The target is subunit S of a restriction endonuclease from Bacteroidales, the subunit that recognizes DNA in enzymes of this kind; the sequence shown may be only one domain of it. The binder is a nanobody of 115 residues. Both chains are numbered straight through from the first residue shown, not by an antibody scheme. Structures and verdicts alike are computed, not measured: a model judges whether each mutation raises binding, lowers it or leaves it as it was.

Target sequence: VDSIFTANEFPKVPFKEIYVRAGEGGTPATSNPEYYDNGTIPFIKIDDLQNKYIKTNKDCITELGLQKSSAWIVPANSIIYSNGATIGAISINLFPVCTKQGILGVVPKADINVEFLYYFMTSTAFTKAVERIVTEGTMRTAYLKDINHIPCPVPCSVKQDEIAKLLSTLSEKLENEVIFQMKLQKQKEFLLSQMFI
Starting nanobody sequence: EVQLVESGGGLVQTGDSLRLSCAASGSIESFPGMAWFRQAPGKQRELVARVAIAVGPQYADFAKVRFTISRDTAKQTVYLQMSSLRPEDTAVYYCAVTDGIHYYWGQGTQVTVSS

A model of the two together, with the target as the first chain:
Amino acid sequence: VDSIFTANEFPKVPFKEIYVRAGEGGTPATSNPEYYDNGTIPFIKIDDLQNKYIKTNKDCITELGLQKSSAWIVPANSIIYSNGATIGAISINLFPVCTKQGILGVVPKADINVEFLYYFMTSTAFTKAVERIVTEGTMRTAYLKDINHIPCPVPCSVKQDEIAKLLSTLSEKLENEVIFQMKLQKQKEFLLSQMFI
Amino acid sequence: EVQLVESGGGLVQTGDSLRLSCAASGSIESFPGMAWFRQAPGKQRELVARVAIAVGPQYADFAKVRFTISRDTAKQTVYLQMSSLRPEDTAVYYCAVTDGIHYYWGQGTQVTVSS
Repeated sequence: VDSIFTANEFPKVPFKEIYVRAGEGGTPATSNPEYYDNGTIPFIKIDDLQNKYIKTNKDCITELGLQKSSAWIVPANSIIYSNGATIGAISINLFPVCTKQGILGVVPKADINVEFLYYFMTSTAFTKAVERIVTEGTMRTAYLKDINHIPCPVPCSVKQDEIAKLLSTLSEKLENEVIFQMKLQKQKEFLLSQMFI
Repeated sequence: EVQLVESGGGLVQTGDSLRLSCAASGSIESFPGMAWFRQAPGKQRELVARVAIAVGPQYADFAKVRFTISRDTAKQTVYLQMSSLRPEDTAVYYCAVTDGIHYYWGQGTQVTVSS
């Protein structure tokens, strides 16, 4: 029986050390059509976080809406993470977006593979750490100041790429085979557990 | 300094096909992502399809079966082949390219599908 391989554990840093910028977005005043009409900047809400990559957005905001609110542009290849109403909903934006409040943009540092980070943030290690942060009440929120303390594995770039590729292959297979969905999802959670202890 | 030239829009009948094209030019040598969006009257601009360097084409649900996005990287051109057009596809279609931070937009081309 193999013991836990502590020699296989990756170096860990606080979550605040893996990004160059992170923060919630903001909702421009919805009563002002100048912030929305003919908007050109995709505006991400919780319903847009259904897939690994953001496929659709129902709303856009204008440059004026961006200027007159707490919204900010999250660059392409960042993590979009719900820390509010549906805590843990997560996607990668392949194009620049803005988000509503309660949705974090996390811009990873250059040595952080965004797909690796995506899979770590879906892992049991990360999701349980977030659950410990969440305060009780009718609305749950995981504040960034608390998320910043979660230990994050930071293997070398080659290893991050290998892990991301492996987990992406399993995720694609899961999407393609409805019958195996539950089994493949459990296997993915097991692999994440073994890789990020 | 980034110029987008869109073409291929027009008035067609239900069931027809159209091919939109958009050529990007200017001071930026390449774009990591290219996309088509549309905006129907009274609605917000919505993604139709996109293609990024590292990831193949992605489609909105309404476009998956009937539309095909492709790109010609050498010409910095993105295409949208639209088949089996319906009146609800009536919209201004916008070409978009990104440098990873900002969007650059075409002026749009009108597609009108009569019943």

The site on the target is built mostly from loops and strand edges. Its greasy part comprises L94, F95 and P96, with P42, P75, A76 and Y53 around them. Beside this lies a more polar stretch, K55, N57 and K58, where the loop's backbone is also open to hydrogen bonds. In the modelled starting complex, the nanobody's Y103 and T98 (both CDR3) rest against F95 and P96, and A35 (CDR1) and R50 (CDR2) also meet F95. V55 (CDR2) covers Y53 and L94, G100 (CDR3) pairs backbone to backbone with A76, and the framework residue W105 sits against T40. One blemish is the binder's K64, which lies near the target's K55, positive beside positive.

The first trial makes two mutations in CDR3, I101→T and Y103→F. I101 only grazes the target's I73, P75 and P96. Y103 lies against P42, F95 and P96, and its side chain hydrogen-bonds to the backbone of P96. What happens when one residue becomes more polar and the other loses its hydroxyl?

The pair ranks worse, so the starting nanobody remains the best design so far. The model finds no placement it trusts, so the new contacts are unknown. Threonine is less greasy than isoleucine and phenylalanine cannot make the old hydrogen bond; either loss may contribute, and this trial cannot separate them.

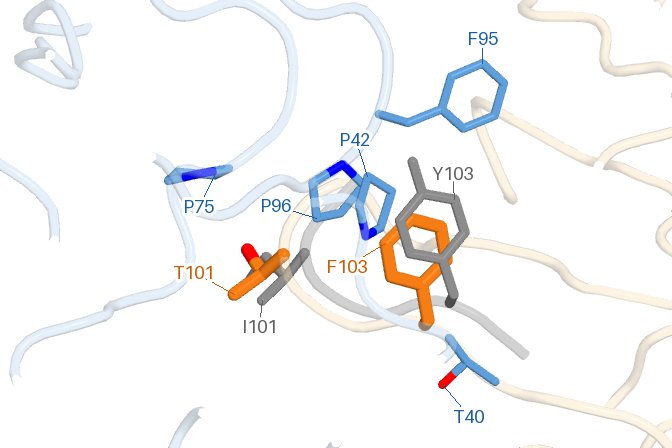
Close-up of Y103→F and I101→T, with the old side chains in gray, the new ones in orange and the target's T40, P42, P75, F95 and P96 in blue. These views use one predicted model apiece and draw its polar contacts as dashes; some don't hold up in repeat predictions, and the text doesn't count them.

Next, V55→G in CDR2 comes together with G100→H in CDR3. V55 covers the target's Y53 and L94, while G100 has no side chain and pairs through its backbone with A76. Can the interface give up a side chain in one place and take on a ring in the other?

This combination is predicted to impair binding, and neither mutation is kept. No reliable pose emerges to show where H100 goes. One plausible cause is that glycine leaves nothing at position 55 to cover Y53 and L94, though the histidine may share the blame.

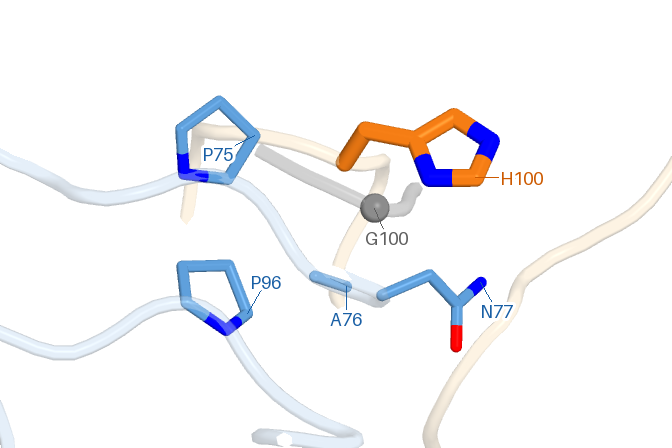
Close-up of G100→H, with the target's P75, A76, N77 and P96.

Two tyrosines become tryptophans in the following trial: Y59→W in CDR2 and Y103→W in CDR3. Y59 has no steady contact with the target, whereas Y103 holds its place against P42, F95 and P96 and bonds to the backbone of P96. Is a larger aromatic ring as good as tyrosine's?

Not by this prediction: the double mutant ranks worse and is set aside. Its pose is too uncertain to read contacts from. Tryptophan is still aromatic but bulkier, so it may not fit the space that Y103 fills, although W59 cannot be cleared.

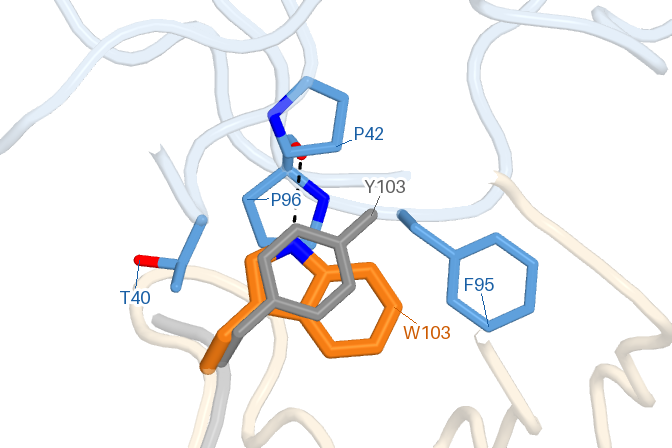
Close-up of Y103→W, with the target's T40, P42, F95 and P96.

Now Q58→E in CDR2 joins Y103→H in CDR3. Q58 lightly brushes the target's Y53, I54 and L94; Y103 has the contacts already described. How does the site receive a new negative charge and a smaller, more polar ring?

The pair is predicted to be strongly deleterious, and the best design so far stands. Again the modelled position is not dependable. Histidine probably makes a poorer greasy partner for P42, F95 and P96 than tyrosine does, but the charge at 58 arrives with it, so the effect belongs to the pair.

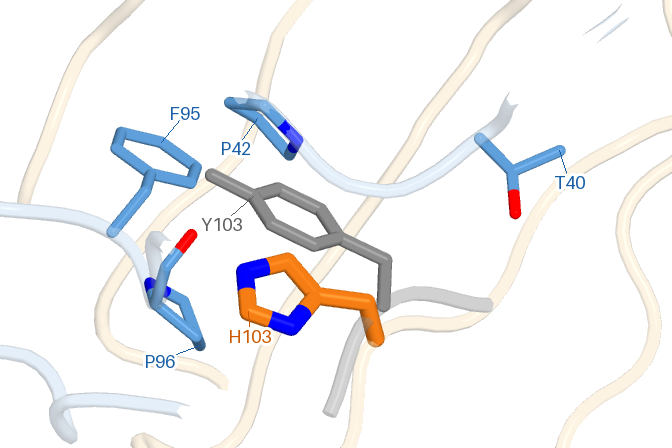
Close-up of Y103→H, the variant laid onto the earlier design's pose, with the target's T40, P42, F95 and P96.

CDR3 changes twice in the next trial, with G100→I and H102→N. G100 pairs its backbone with that of the target's A76, and H102 has only a slight contact with P96. Would a greasy side chain at 100 add useful cover?

The outcome is much worse, and both mutations are dropped. With no trustworthy pose, the fate of the backbone pairing is unknown. Isoleucine branches right beside the backbone, which may hinder the pairing with A76; H102→N could also play a part.

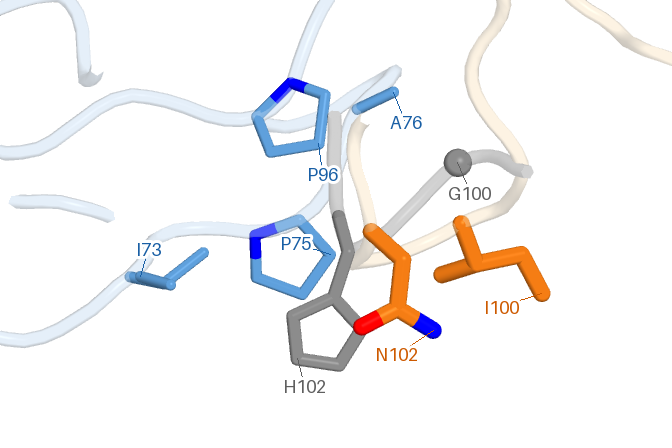
Close-up of G100→I and H102→N, with the target's I73, P75, A76 and P96.

What if G33→A in CDR1 is combined with I101→P in CDR3? G33 comes only lightly near the target's F95, and I101 has its weak contacts with I73, P75 and P96.

Here too binding is predicted to weaken greatly, and nothing is carried forward. The model cannot place the variant with confidence. Proline stiffens the backbone, so it may disturb the shape of CDR3, but the trial does not isolate it from G33→A.

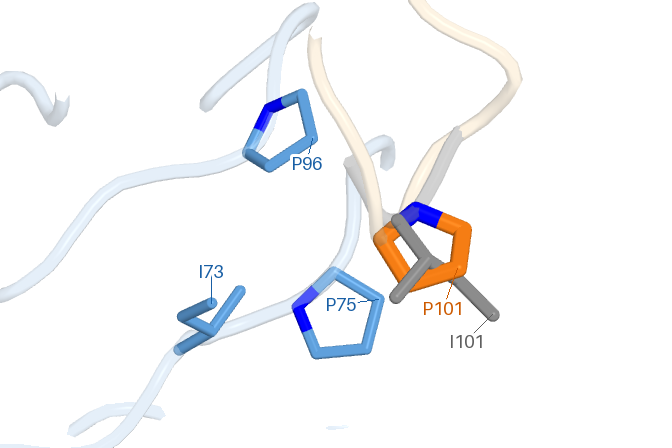
Close-up of I101→P, the variant laid onto the earlier design's pose, with the target's I73, P75 and P96.

A single mutation follows: Y103→L. The tyrosine's contacts are still P42, F95 and P96, with the hydrogen bond to the backbone of P96. Is a greasy side chain enough here if it is not aromatic?

Leucine ranks worse, and this time the loss belongs to position 103 alone. The new contacts cannot be read, since the pose is unreliable. The likely reason is that leucine is greasy but lacks the broad, flat ring that tyrosine lays against the prolines and F95.

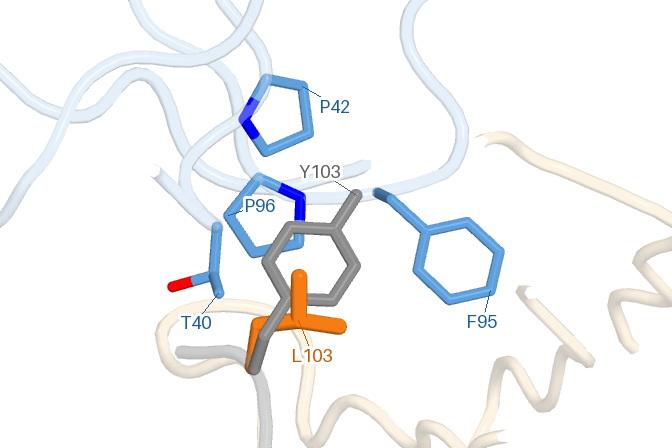
Close-up of Y103→L, with the target's T40, P42, F95 and P96.

S30→T in CDR1 and T98→A in CDR3 are tried together. S30 makes no steady contact; T98 rests on the target's F95 and P96. Does it matter if T98 is cut back to a smaller residue?

The pair is predicted to impair binding severely, so T98 and S30 both stay. No confident structure shows what A98 does. Alanine offers less surface to F95 and P96, which is a reasonable suspect, though the S30 change cannot be excluded.

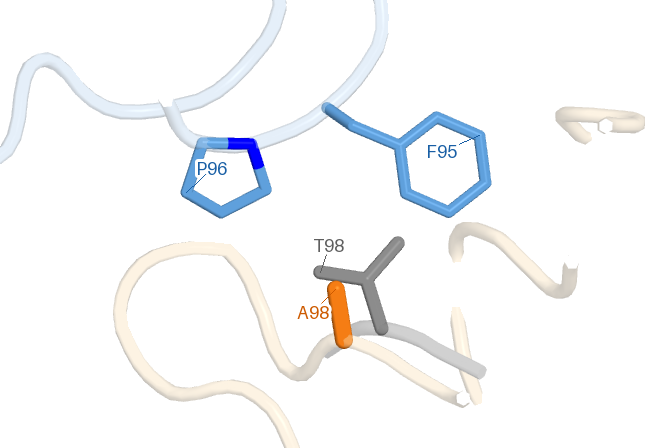
Close-up of T98→A, with the target's F95 and P96.

The next trial pairs P32→V in CDR1 with V55→A in CDR2. P32 has no steady contact with the target, and V55 covers Y53 and L94. What follows when position 55 shrinks but keeps a small side chain?

This pair ranks better and becomes the best design so far, so V32 and A55 are carried forward. V32 now touches A76 lightly, A55 keeps only a faint contact with L94, and the side chain of R50 gains a hydrogen bond to the backbone of K55. That new bond may help, but the contacts do not fully explain the gain or divide it between the two mutations.

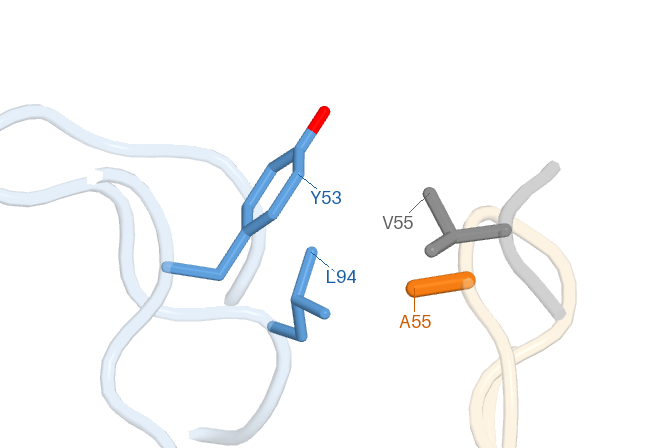
Close-up of V55→A, with the target's Y53 and L94.

Only A35→L, in CDR1, changes next. In the current model A35 no longer has a steady contact with the target, though F95 is close by. Does a larger greasy side chain help?

Yes, and by a wide margin: A35→L is predicted to strengthen binding greatly, and L35 is kept. It lies against F95, while the binder's F37 gains contact with the target's T40. Leucine's greater greasy surface probably suits F95 better than alanine's small one.

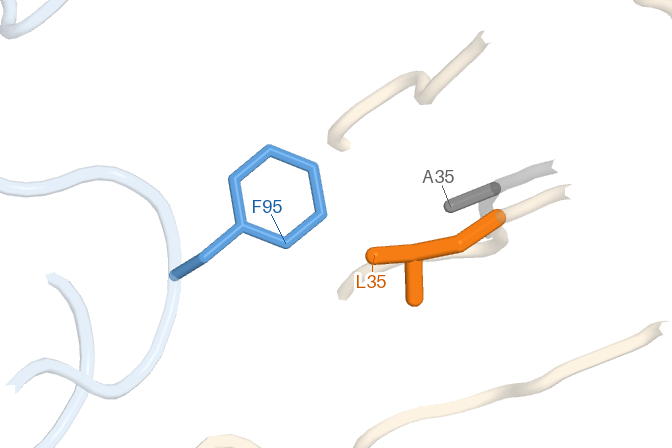
Close-up of A35→L, with the target's F95.

Y103→F returns, now alone and on the improved design. Y103 currently touches P42 and P96 and hydrogen-bonds to the backbone of P96. How much does the hydroxyl matter?

Very little, it seems: the mutation is predicted to be neutral, and Y103 is retained. F103 still rests against P42 and P96 but loses the hydrogen bond. The aromatic ring probably does most of the work in this setting.

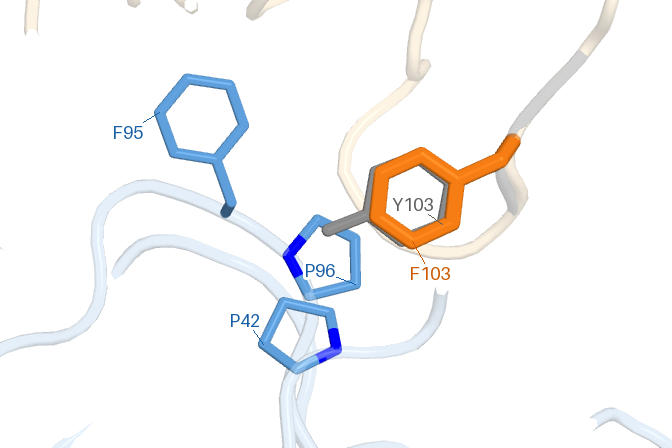
Close-up of Y103→F, with the target's P42, F95 and P96.

R50→L in CDR2 is combined with G100→R in CDR3. R50 touches F95 and hydrogen-bonds to N57 and to the backbone of K55; G100 has its backbone pairing with A76. What is the net effect of removing an arginine from one place and adding one at another?

The pair ranks far better, and L50 and R100 join the best design so far. L50 lies against L94 and F95. R100 keeps the backbone pairing, adds a side-chain hydrogen bond to the backbone of A76 and covers P75 and A76. The whole pose shifts: F37 moves from T40 to P42, R45's backbone bonds to N57 and L47 meets K55, while Q39 and Q44 lose hydrogen bonds to N38 and D37. A greasy residue facing L94 and F95, with a polar one reaching A76's backbone, plausibly explains the gain, but the two shares remain unknown.

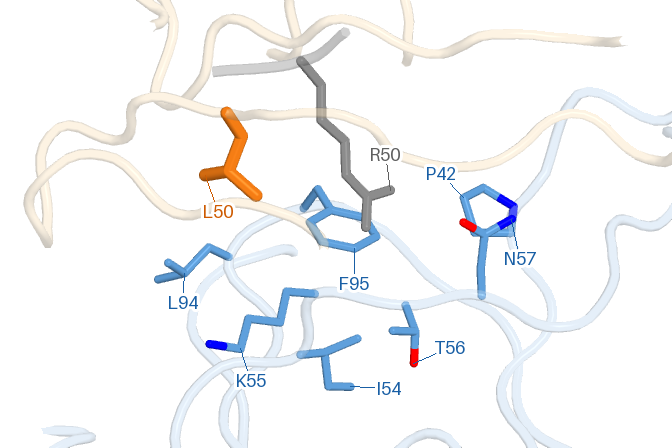
Close-up of R50→L, with the target's P42, I54, K55, T56, N57, L94 and F95.

A lone CDR2 mutation, A52→I, comes next. A52 sits against the target's L94. Would a bigger greasy residue hold L94 better?

On the contrary, it is predicted to be highly deleterious, and A52 stays. I52 has only a slight contact with L94, and both A55 and Q58 lose their hold on Y53. The added bulk probably crowds this part of CDR2.

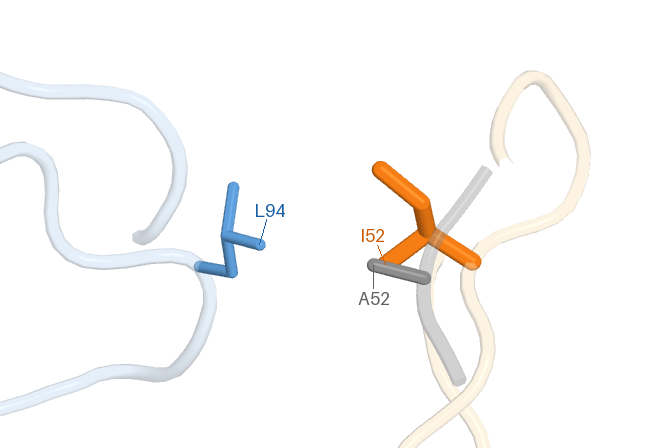
Close-up of A52→I, with the target's L94.

A54→T in CDR2 is tested with I101→L in CDR3. A54 lightly touches the target's Y53, N77, L94 and E115, and I101 now lies against P75. Do a small polar gain and a like-for-like greasy swap change the balance?

There is no clear difference in rank, so neither mutation is adopted. T54 hydrogen-bonds to N77 and L101 still covers P75, but R100 loses its contact with the side of A76. The gain and the loss may cancel out.

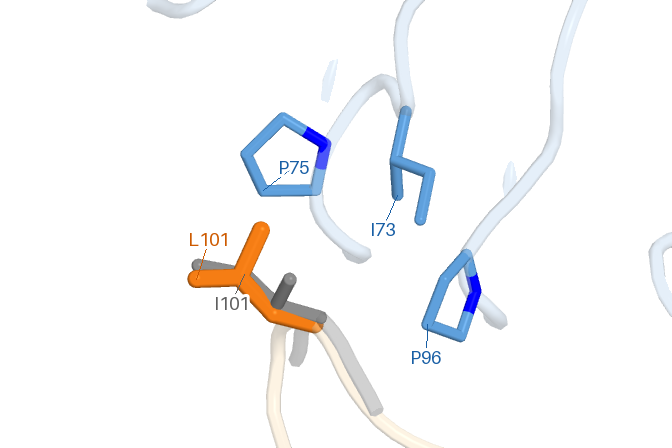
Close-up of I101→L, with the target's I73, P75 and P96.

Finally, L35→E in CDR1 is joined by Y103→K in CDR3. L35 lies against F95, and Y103 against P42, F95 and P96 with its hydrogen bond to the backbone of P96. Can charged side chains take over these places?

The prediction is a large loss, and both mutations are rejected. The pose is not dependable, so no replacement contacts can be claimed. Putting charges where greasy and aromatic side chains met F95 is the likely fault, though the trial does not say which one costs more.

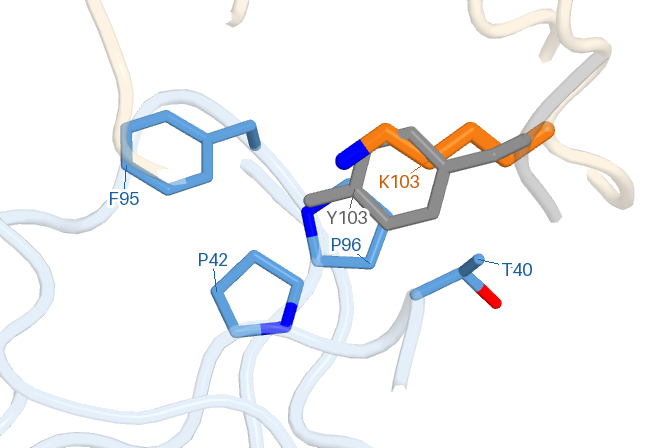
Close-up of Y103→K, the variant laid onto the earlier design's pose, with the target's T40, P42, F95 and P96.

The overall best is therefore the design that carries P32→V, A35→L, R50→L, V55→A and G100→R. It ranks far better than the starting nanobody, and its modelled interface is confident.

Final nanobody sequence: EVQLVESGGGLVQTGDSLRLSCAASGSIESFVGMLWFRQAPGKQRELVALVAIAAGPQYADFAKVRFTISRDTAKQTVYLQMSSLRPEDTAVYYCAVTDRIHYYWGQGTQVTVSS

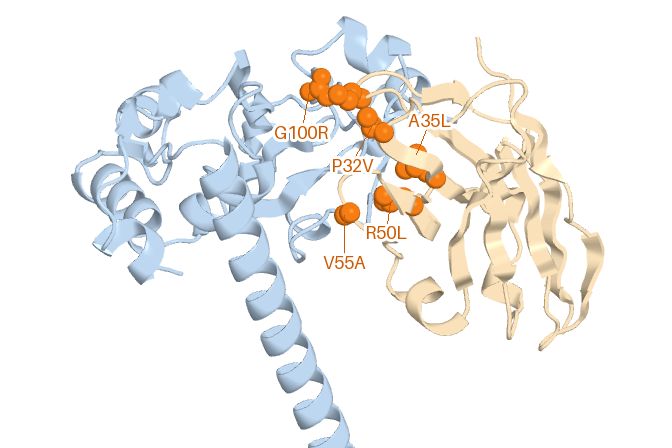
The whole final complex, with the target in pale blue, the binder in pale orange and the side chains that differ from the start as orange spheres.

What does this target want from a binder? The predictions favor a greasy center built around the target's L94, F95 and P96. At binder position 35, leucine is clearly preferred to alanine, and glutamate appears only in a pair that fails badly. Position 103 favors an aromatic ring of about tyrosine's size: phenylalanine alone is neutral in the improved design, leucine alone is worse, and tryptophan, histidine and lysine appear only in losing pairs. Leucine at 50 and arginine at 100 are favored together, one facing L94 and F95, the other holding A76; histidine and isoleucine at 100 both come in losing pairs, tried on the earlier design.

Elsewhere, restraint is favored. Position 52 should stay small, since isoleucine alone is costly. Alanine serves at 55, whereas glycine there belongs to a losing pair. T98 is best left in place, with the caution that its only replacement came with another mutation. At 101, isoleucine or leucine seems suitable against P75, while threonine and proline are doubtful. In the final model, the framework residues F37, R45, L47 and W105 support the edges, so they are worth preserving, although none was tested. Above all, the predictions advise against placing charge in the greasy center, or bulk where CDR2 lies close to L94.